The starting design was a 114-residue nanobody set against a VapC family toxin from a type II toxin-antitoxin system of Sphingomonas. Every structure and outcome described here was computed, so each is a prediction rather than a measurement.

Target sequence: MILLDTNVVVWAGLDDPRLGGSARRLIDHAAGGQGLGMASITPWEMAMLVSKNRLTLGRPVVDWVRAFLARPGVEFVPLTPEIGMDAGSLPSTIHGDPSDRIIIATSRALGCPVLTGDGLILRYAQAGLLSAIDARR

Starting nanobody: QVQLVESGGGLVQAEGSLRLSCLVSGDIPSSYSLGWYRQAPGKQREFVARIQVGVPTAYADSVRGRFTISKDNSKKTLYLQMGSLQPEDTAVYYCRLRGTEEYWGQGTQVTVSS

Here is the predicted structure of the unmutated complex.
């Protein structure tokens, strides 16, 4: 499985050029096989960004997210108490953004990489805190 | 311990129907996803269908409109109703449970003859 961070969900769903060619091939391959994960925080994050006019989807966020979840190979990963406690207990060197902490903790619980364009998450992965793949490449 | 046991496979003629069952034993969170996968000889295992509480049901494009996934919580059983079967649907069909852990059944053979 490959866990998609929120920006990658948006880029993949909108066919956004910020999603790199290697990342597109990884997504297509995983969709047919090991699976693509959406963390439970991602729908909340997308809805919040739409409500603040920081994300435009061209249709209601509910319908957009439901369409993405209906795609073959996409799985919704639930927020468990164990994931929540791991996210809250991550080292203080990891920034305090609850969404990123939950995505990191979800990746750790699944034992799978996060596909992300977030430089901070990629740096945490270089430090061995999780496994991550650069979505811009 | 969680265990998945598939049944209902067999030999069927093209355009026929089958219903696969997967008995799920053990306590599982209702939020976990259940799905069907299949593997034809010499091919990789491929996604067929997924059901999860609060999430839209998903189907592979090759089975959309012909197959229906459902579950009965009281019987702890996942179903795959397969209609308009074709020879290319011939495969071993696997039940899968996914949350933070992943569980697979042993599979059931479906053979569609022309």
């Amino acid at each position: 499985m490959i866990l998609l961070d929120t920006n990658v969900v948006v880029w993949a769903g909108l066919d956004d050029p910020r999603l790199g060619g290697s990342a597109r091939r990884l997504i297509d391959h995983a969709a047919g096989g090991q699976g693509l994960g959406m963390a439970s925080i991602t729908p909340w994050e997308m809805a919040m960004l739409v409500s603040k006019n920081r994300l435009t989807l061209g249709r209601p966020v509910v319908d957009w997210v439901r369409a993405f979840l209906a795609r073959p190979g996409v799985e919704f990963v639930p927020l468990t108490p164990e994931i929540g406690m791991d996210a809250g207990s991550l080292p203080s060197t990891i920034h305090g953004d609850p969404s990123d902490r939950i995505i990191i903790a979800t990746s750790r619980a699944l034992g799978c990489p996060v596909l992300t364009g977030d430089g901070l998450i990629l740096r945490y992965a270089q430090a061995g805190l999780l496994s991550a793949i650069d979505a811009r490449r | 311990q969680v265990q998945l046991v598939e049944s209902g496979g067999g030999l069927v003629q093209a355009e026929g129907s089958l219903r696969l069952s997967c008995l799920v034993s053990g306590d599982i969170p209702s939020s976990y996803s259940l799905g069907w996968y299949r593997q034809a000889p010499g091919k990789q295992r491929e996604f067929v269908a997924r059901i999860q509480v609060g999430v839209p049901t998903a189907y592979a494009d090759s089975v959309r409109g012909r197959f229906t996934i459902s579950k009965d919580n009281s019987k702890k059983t996942l179903y795959l109703q397969m209609g308009s079967l074709q020879p290319e649907d011939t495969a071993v069909y696997y039940c899968r449970l996914r949350g933070t852990e992943e569980y697979w059944g042993q599979g059931t053979q479906v053979t569609v003859s022309s």

Residues are numbered sequentially along each chain, not by an antibody scheme. The nanobody lay across the target strand running from V74 to V77 and the helix that precedes it. In CDR2, R50 hydrogen-bonded to the backbone of target L69 and V74, and Q52 to that of F76. V55 rested on target L69 and F76, P56 on R66 and L69, and A58 on A70. In CDR3, R96 formed a salt bridge with target E75, and R98 leaned on target M1. S31 of CDR1 and framework F47 met target P78 and P72, respectively. Each variant was built on, and compared with, the best design so far, termed the incumbent.

The first variant, I28T/Y32F/T100Y, was predicted to strengthen binding and became the incumbent. Binder T100 had only grazed target T80, I83, A109 and L110, whereas Y100 packed against these and V77, and hydrogen-bonded to the backbone of P78. Binder F32 settled on target V77, P78 and L110, where the tyrosine had made no lasting contact. Position 28 stayed clear of the target, and binder P56 lost its contact with L69. Aromatic cover of a largely nonpolar patch probably explains the gain, although no single mutation can be credited.

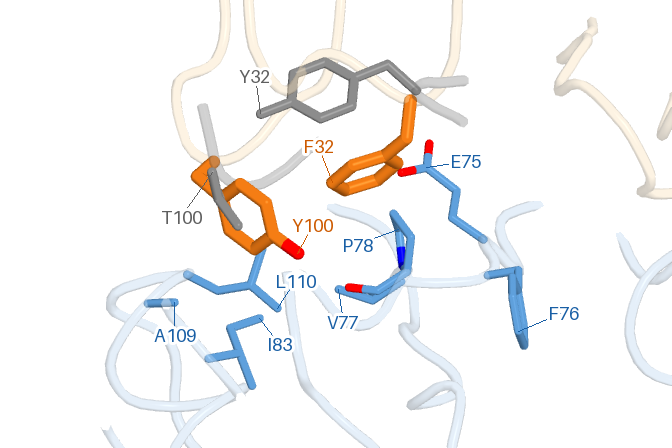
T100Y and Y32F with target V77, P78, I83, A109 and L110, showing old side chains in gray, new ones in orange and target residues in blue. The close-ups each come from a single predicted structure, whose polar contacts are dashed; some don't hold up in repeat predictions, and the text doesn't count them.

P56W/Y100I gave a large predicted loss and could not be placed reliably on the target. Binder P56 had packed on target R66 and A70, and tryptophan is both bulkier and less constraining to the backbone. Isoleucine at 100 lacks the ring and hydroxyl with which tyrosine had engaged the patch around target P78. Either mutation could have been responsible.

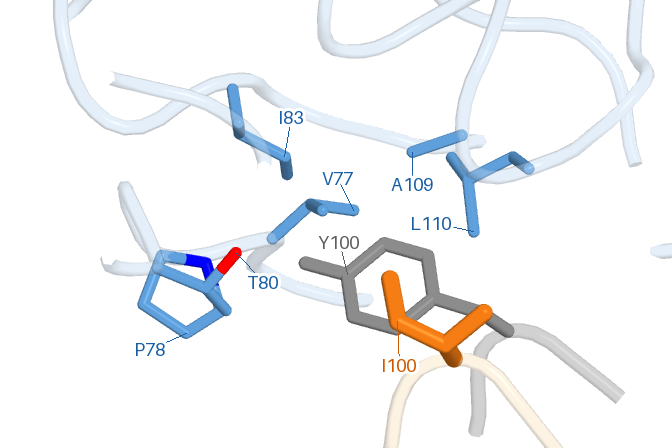
Y100I with target V77, P78, T80, I83, A109 and L110.

With S33D/R98H, computed binding fell sharply and no dependable pose remained. In the incumbent, binder S33 hydrogen-bonded to target E75, and R98 lay against E75 and M1. The variant put a negative charge near that glutamate while exchanging a long cation for a shorter, mostly neutral ring, which would be expected to spoil the charge match.

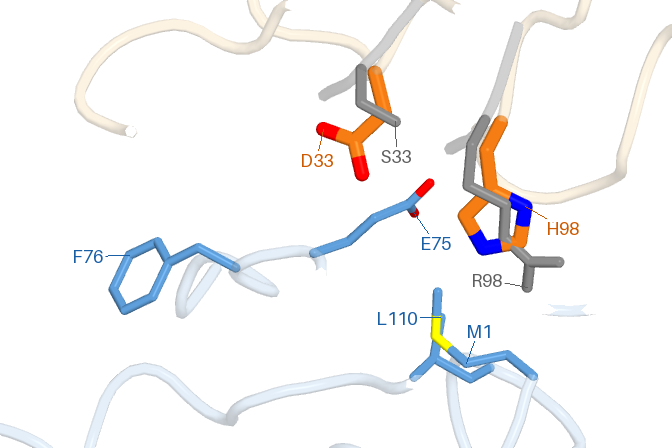
R98H and S33D laid onto the incumbent's pose, with target M1, E75, F76 and L110.

F32L/P56L was predicted to destabilize the complex greatly, leaving its arrangement uncertain. Leucine kept both binder positions nonpolar, but gave up the flat ring over target V77, P78 and L110 and the rigid proline beside R66 and A70. Shape may therefore matter at one or both sites.

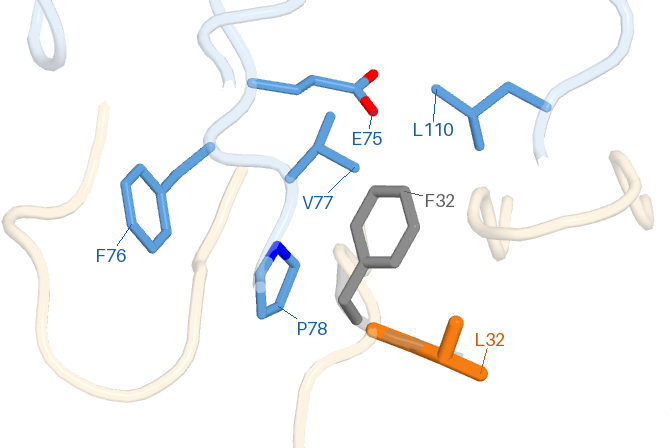
F32L with target E75, F76, V77, P78 and L110.

R50S/V55A also brought a large predicted loss, with no credible binding mode. Serine is probably too short to reach the backbone of target L69 and V74 as binder R50 had, and it removes a positive charge beside E75. Alanine offers less surface than valine to target L69 and F76. The two effects could not be separated.

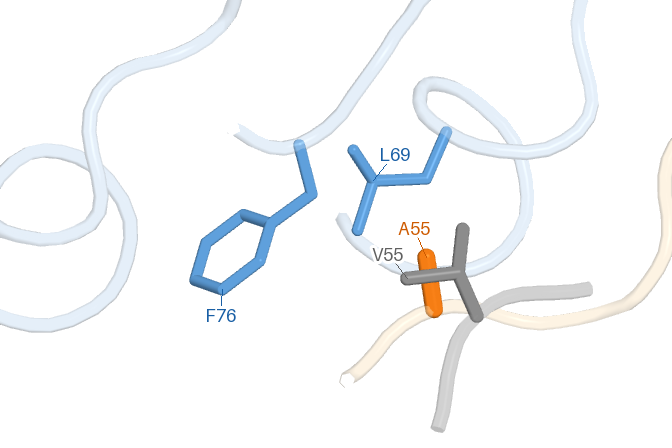
V55A with target L69 and F76.

V53Y raised computed binding and was carried forward in a new incumbent. Neither valine nor tyrosine at this CDR2 position touched the target consistently, so direct contacts do not explain the gain. An indirect effect on the loop, which carries binder Q52 and V55, is possible.

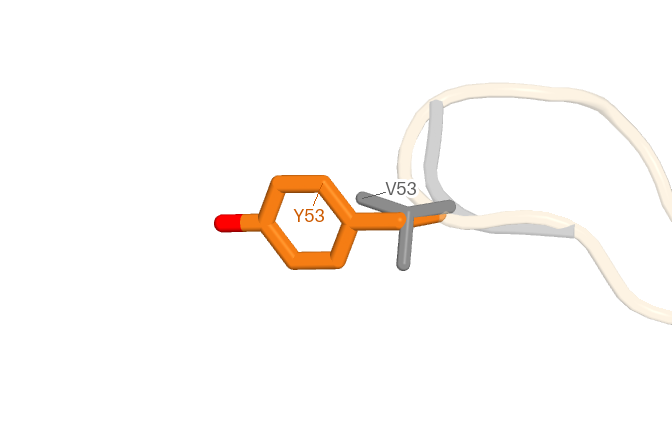
V53Y, with no target residue close enough to be drawn.

F32Y/T57I was predicted to weaken binding severely, and its pose was unresolved. It returned a hydroxyl to the binder ring that had packed on target V77, P78 and L110, and put isoleucine where threonine had just brushed A70. A polar group may suit that patch poorly, but the starting design had docked with Y32, so the hydroxyl may not be the whole explanation.

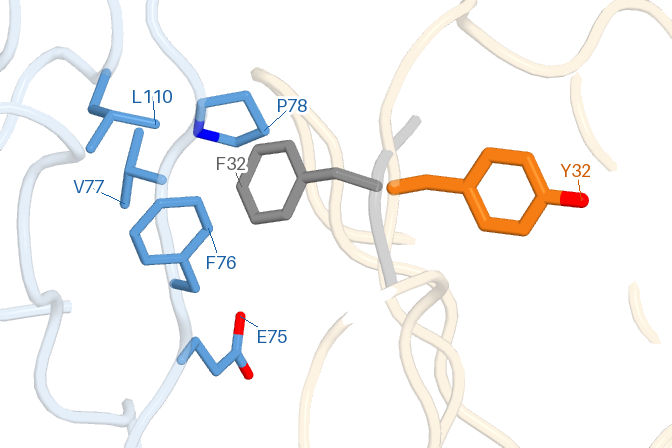
F32Y with target E75, F76, V77, P78 and L110.

Q52V alone produced a large predicted loss and no trustworthy pose. The binder's glutamine had both packed on target F76 and hydrogen-bonded to its backbone. Valine is shorter and has no polar side-chain group, which suggests that this part of the strand needs a partner with reach and hydrogen-bonding capacity.

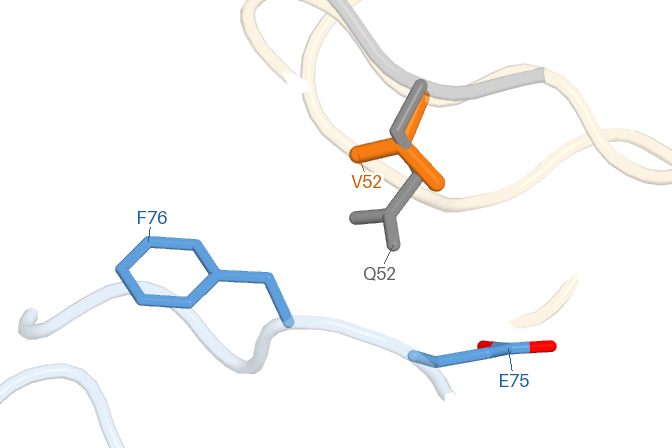
Q52V laid onto the incumbent's pose, with target E75 and F76.

Computed binding dropped steeply with R96N, which could not be positioned with confidence. Binder R96 had formed a salt bridge with target E75, an interaction that the short, neutral asparagine cannot reproduce. As this was the only mutation, it pointed to that arginine as an anchor.

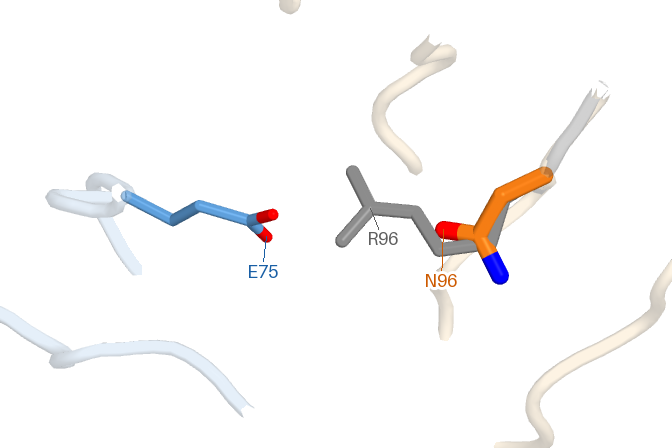
R96N laid onto the incumbent's pose, with target E75.

S33D, now tried by itself, was predicted to destabilize the complex greatly, again without a settled pose. The binder's serine had hydrogen-bonded to target E75, which an aspartate would be expected to repel. This mutation could thus have accounted for the earlier S33D/R98H result without any contribution from the histidine.

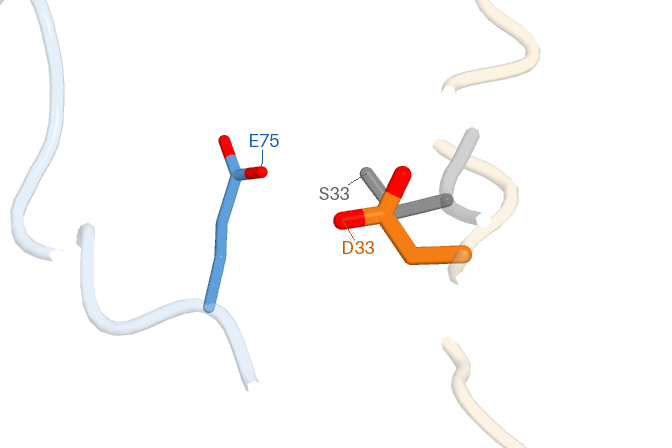
S33D with target E75.

T57W/Y59F/R96K led to a large predicted loss and an ill-defined complex. Binder T57 and Y59 had been marginal, both skimming target A70 and the latter also P72. Lysine kept the charge at 96 but not the broad guanidinium group that had paired with target E75. That difference may have mattered, though the bulky tryptophan or the lost hydroxyl could also have contributed.

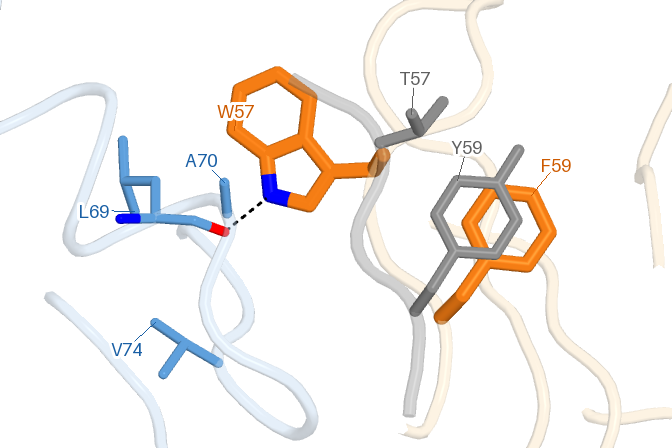
T57W and Y59F with target L69, A70 and V74.

P56K was predicted to weaken binding markedly and yielded no reliable pose. In this incumbent, binder P56 packed on target R66, so lysine would bring like charges together. Since the variants with tryptophan and leucine here had also fared poorly, loss of proline's compact, rigid shape is a plausible common cause.

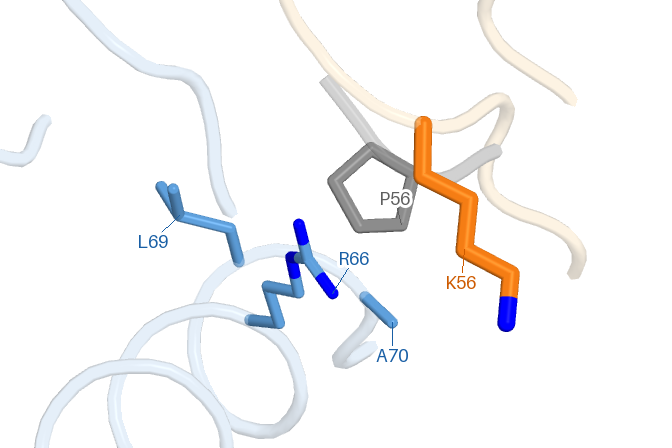
P56K with target R66, L69 and A70.

G99D lowered computed binding, although the variant still docked. Binder G99 had lightly touched target L110, whereas the aspartate made no sustained contact, and binder F32 lost its packing on L110 as well. A side chain at this point in CDR3 may have disturbed the fit against that nonpolar residue.

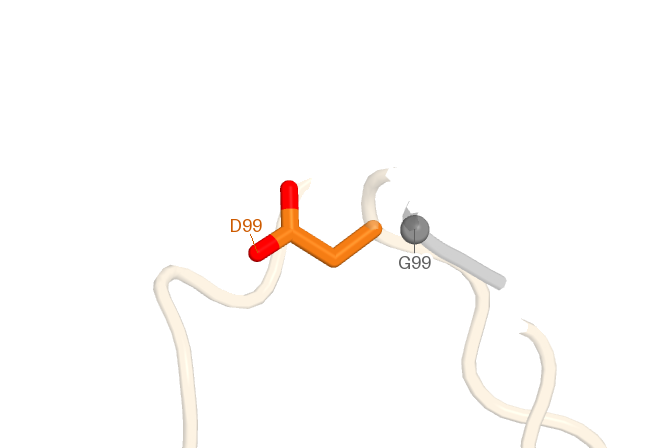
G99D, with no target residue close enough to be drawn.

For P56I/Y59W/R98Y, the predicted loss was large and the pose indeterminate. Binder R98 in the incumbent packed on target M1, hydrogen-bonded to the backbone of Q34 and formed a salt bridge with E75, a combination that uncharged tyrosine cannot supply. However, the variant also removed the proline beside target R66 and enlarged the ring near A70 and P72, so the cause remained ambiguous.

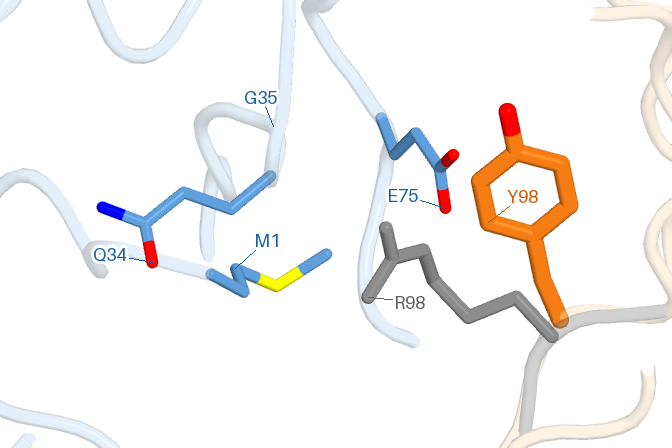
R98Y laid onto the incumbent's pose, with target M1, Q34, G35 and E75.

R98K/Y100I sent computed binding far down, with no convincing placement. Lysine preserved the charge near target E75 but offers fewer hydrogen-bond donors than arginine. Isoleucine replaced the binder tyrosine that had bonded to the backbone of target P78 and covered T80, I83, A109 and L110. Both variants containing Y100I had thus fared badly, though neither isolated it.

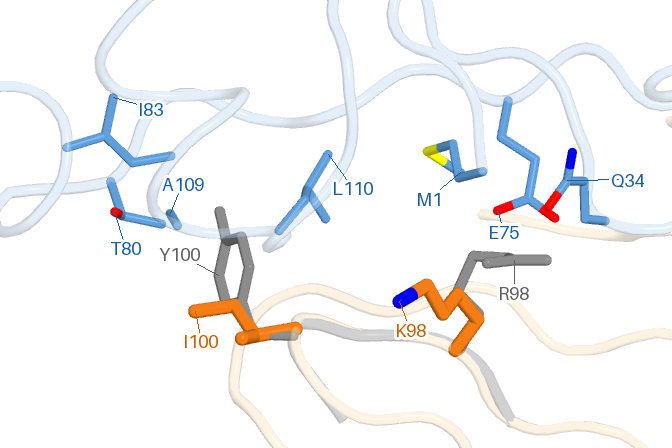
Y100I and R98K laid onto the incumbent's pose, with target M1, Q34, E75, T80, I83, A109 and L110.

R96Y was predicted to destabilize the complex severely, and no firm pose emerged. Tyrosine is large and can donate a hydrogen bond, but cannot form the salt bridge with target E75. Together with the asparagine and lysine variants, this suggested a preference for arginine itself.

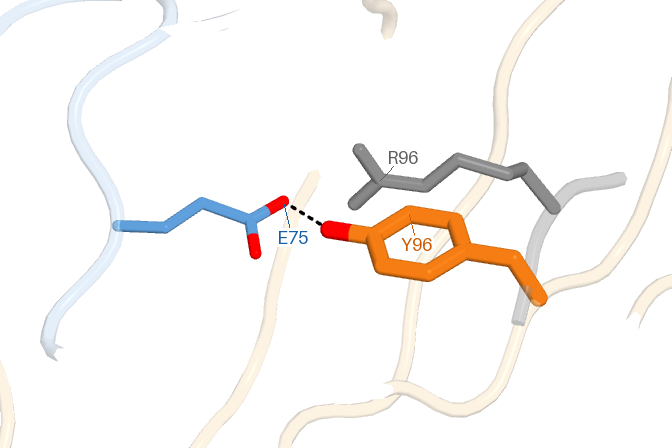
R96Y with target E75.

G99S caused a large predicted loss and left the binder without a clear position. Glycine's faint contact with target L110 does not explain this, nor why serine fared worse than aspartate. Both results would fit a CDR3 conformation that favors glycine, though this is an inference.

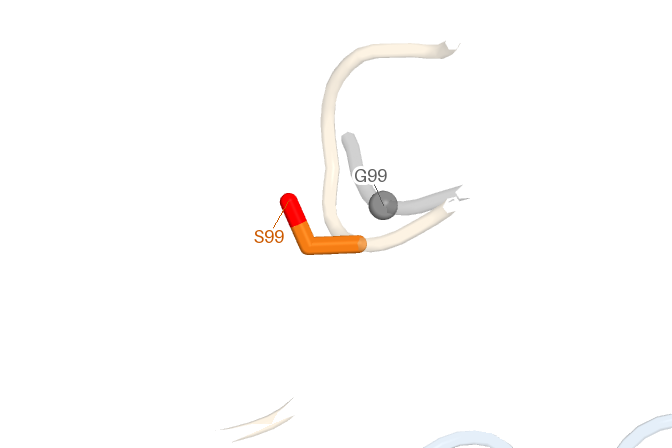
G99S, with no target residue close enough to be drawn.

T57L/Y59H gave a large predicted gain and became the incumbent. Like the residues they replaced, binder L57 only grazed target A70, and H59 only A70 and P72, while binder Y100 lost its packing on target I83. The contacts do not account for the improvement, and neither mutation was tested alone.

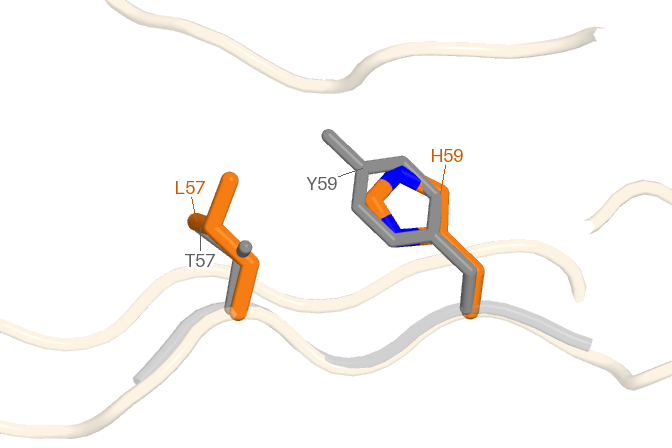
Y59H and T57L, with no target residue close enough to be drawn.

This variant was the best design overall, carrying I28T/Y32F/V53Y/T57L/Y59H/T100Y. Its interface was modelled with confidence, and its predicted binding was far stronger than that of the starting design.

Final nanobody: QVQLVESGGGLVQAEGSLRLSCLVSGDTPSSFSLGWYRQAPGKQREFVARIQYGVPLAHADSVRGRFTISKDNSKKTLYLQMGSLQPEDTAVYYCRLRGYEEYWGQGTQVTVSS

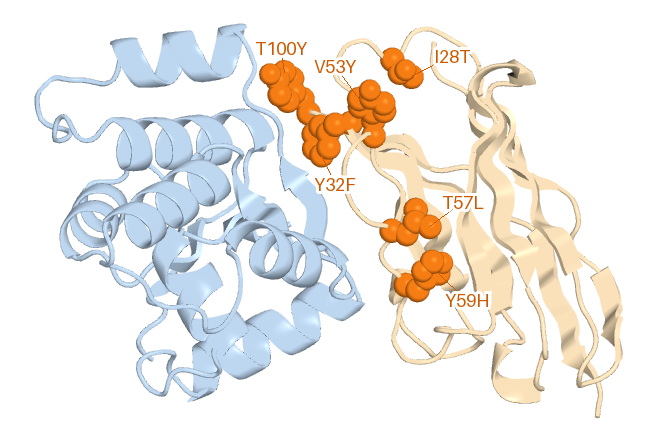
The final complex, with the target in pale blue, the binder in pale orange and side chains that differ from the start as orange spheres.

Taken together, the predictions favored a binder that met target E75 with arginines at 96 and 98 and kept a neutral serine at 33. They favored long hydrogen-bonding side chains, R50 and Q52, for the backbone of target L69, V74 and F76. Aromatic residues suited the adjoining patch, with binder F32 on target V77, P78 and L110, and Y100 finally packing on T80 and A109 and hydrogen-bonding to T80. Compact nonpolar residues served along the helix, with binder V55 on target L69 and F76, P56 on R66 and A58 on A70, while framework F47 lay against target G32, P72 and G73. The evidence from single mutations argued against an acid at binder position 33, a lysine at 56, and replacement of Q52, R96 or G99. The peripheral binder positions 53, 57 and 59 offered room for predicted gains, with tyrosine, leucine and histidine respectively, for reasons the contacts left open.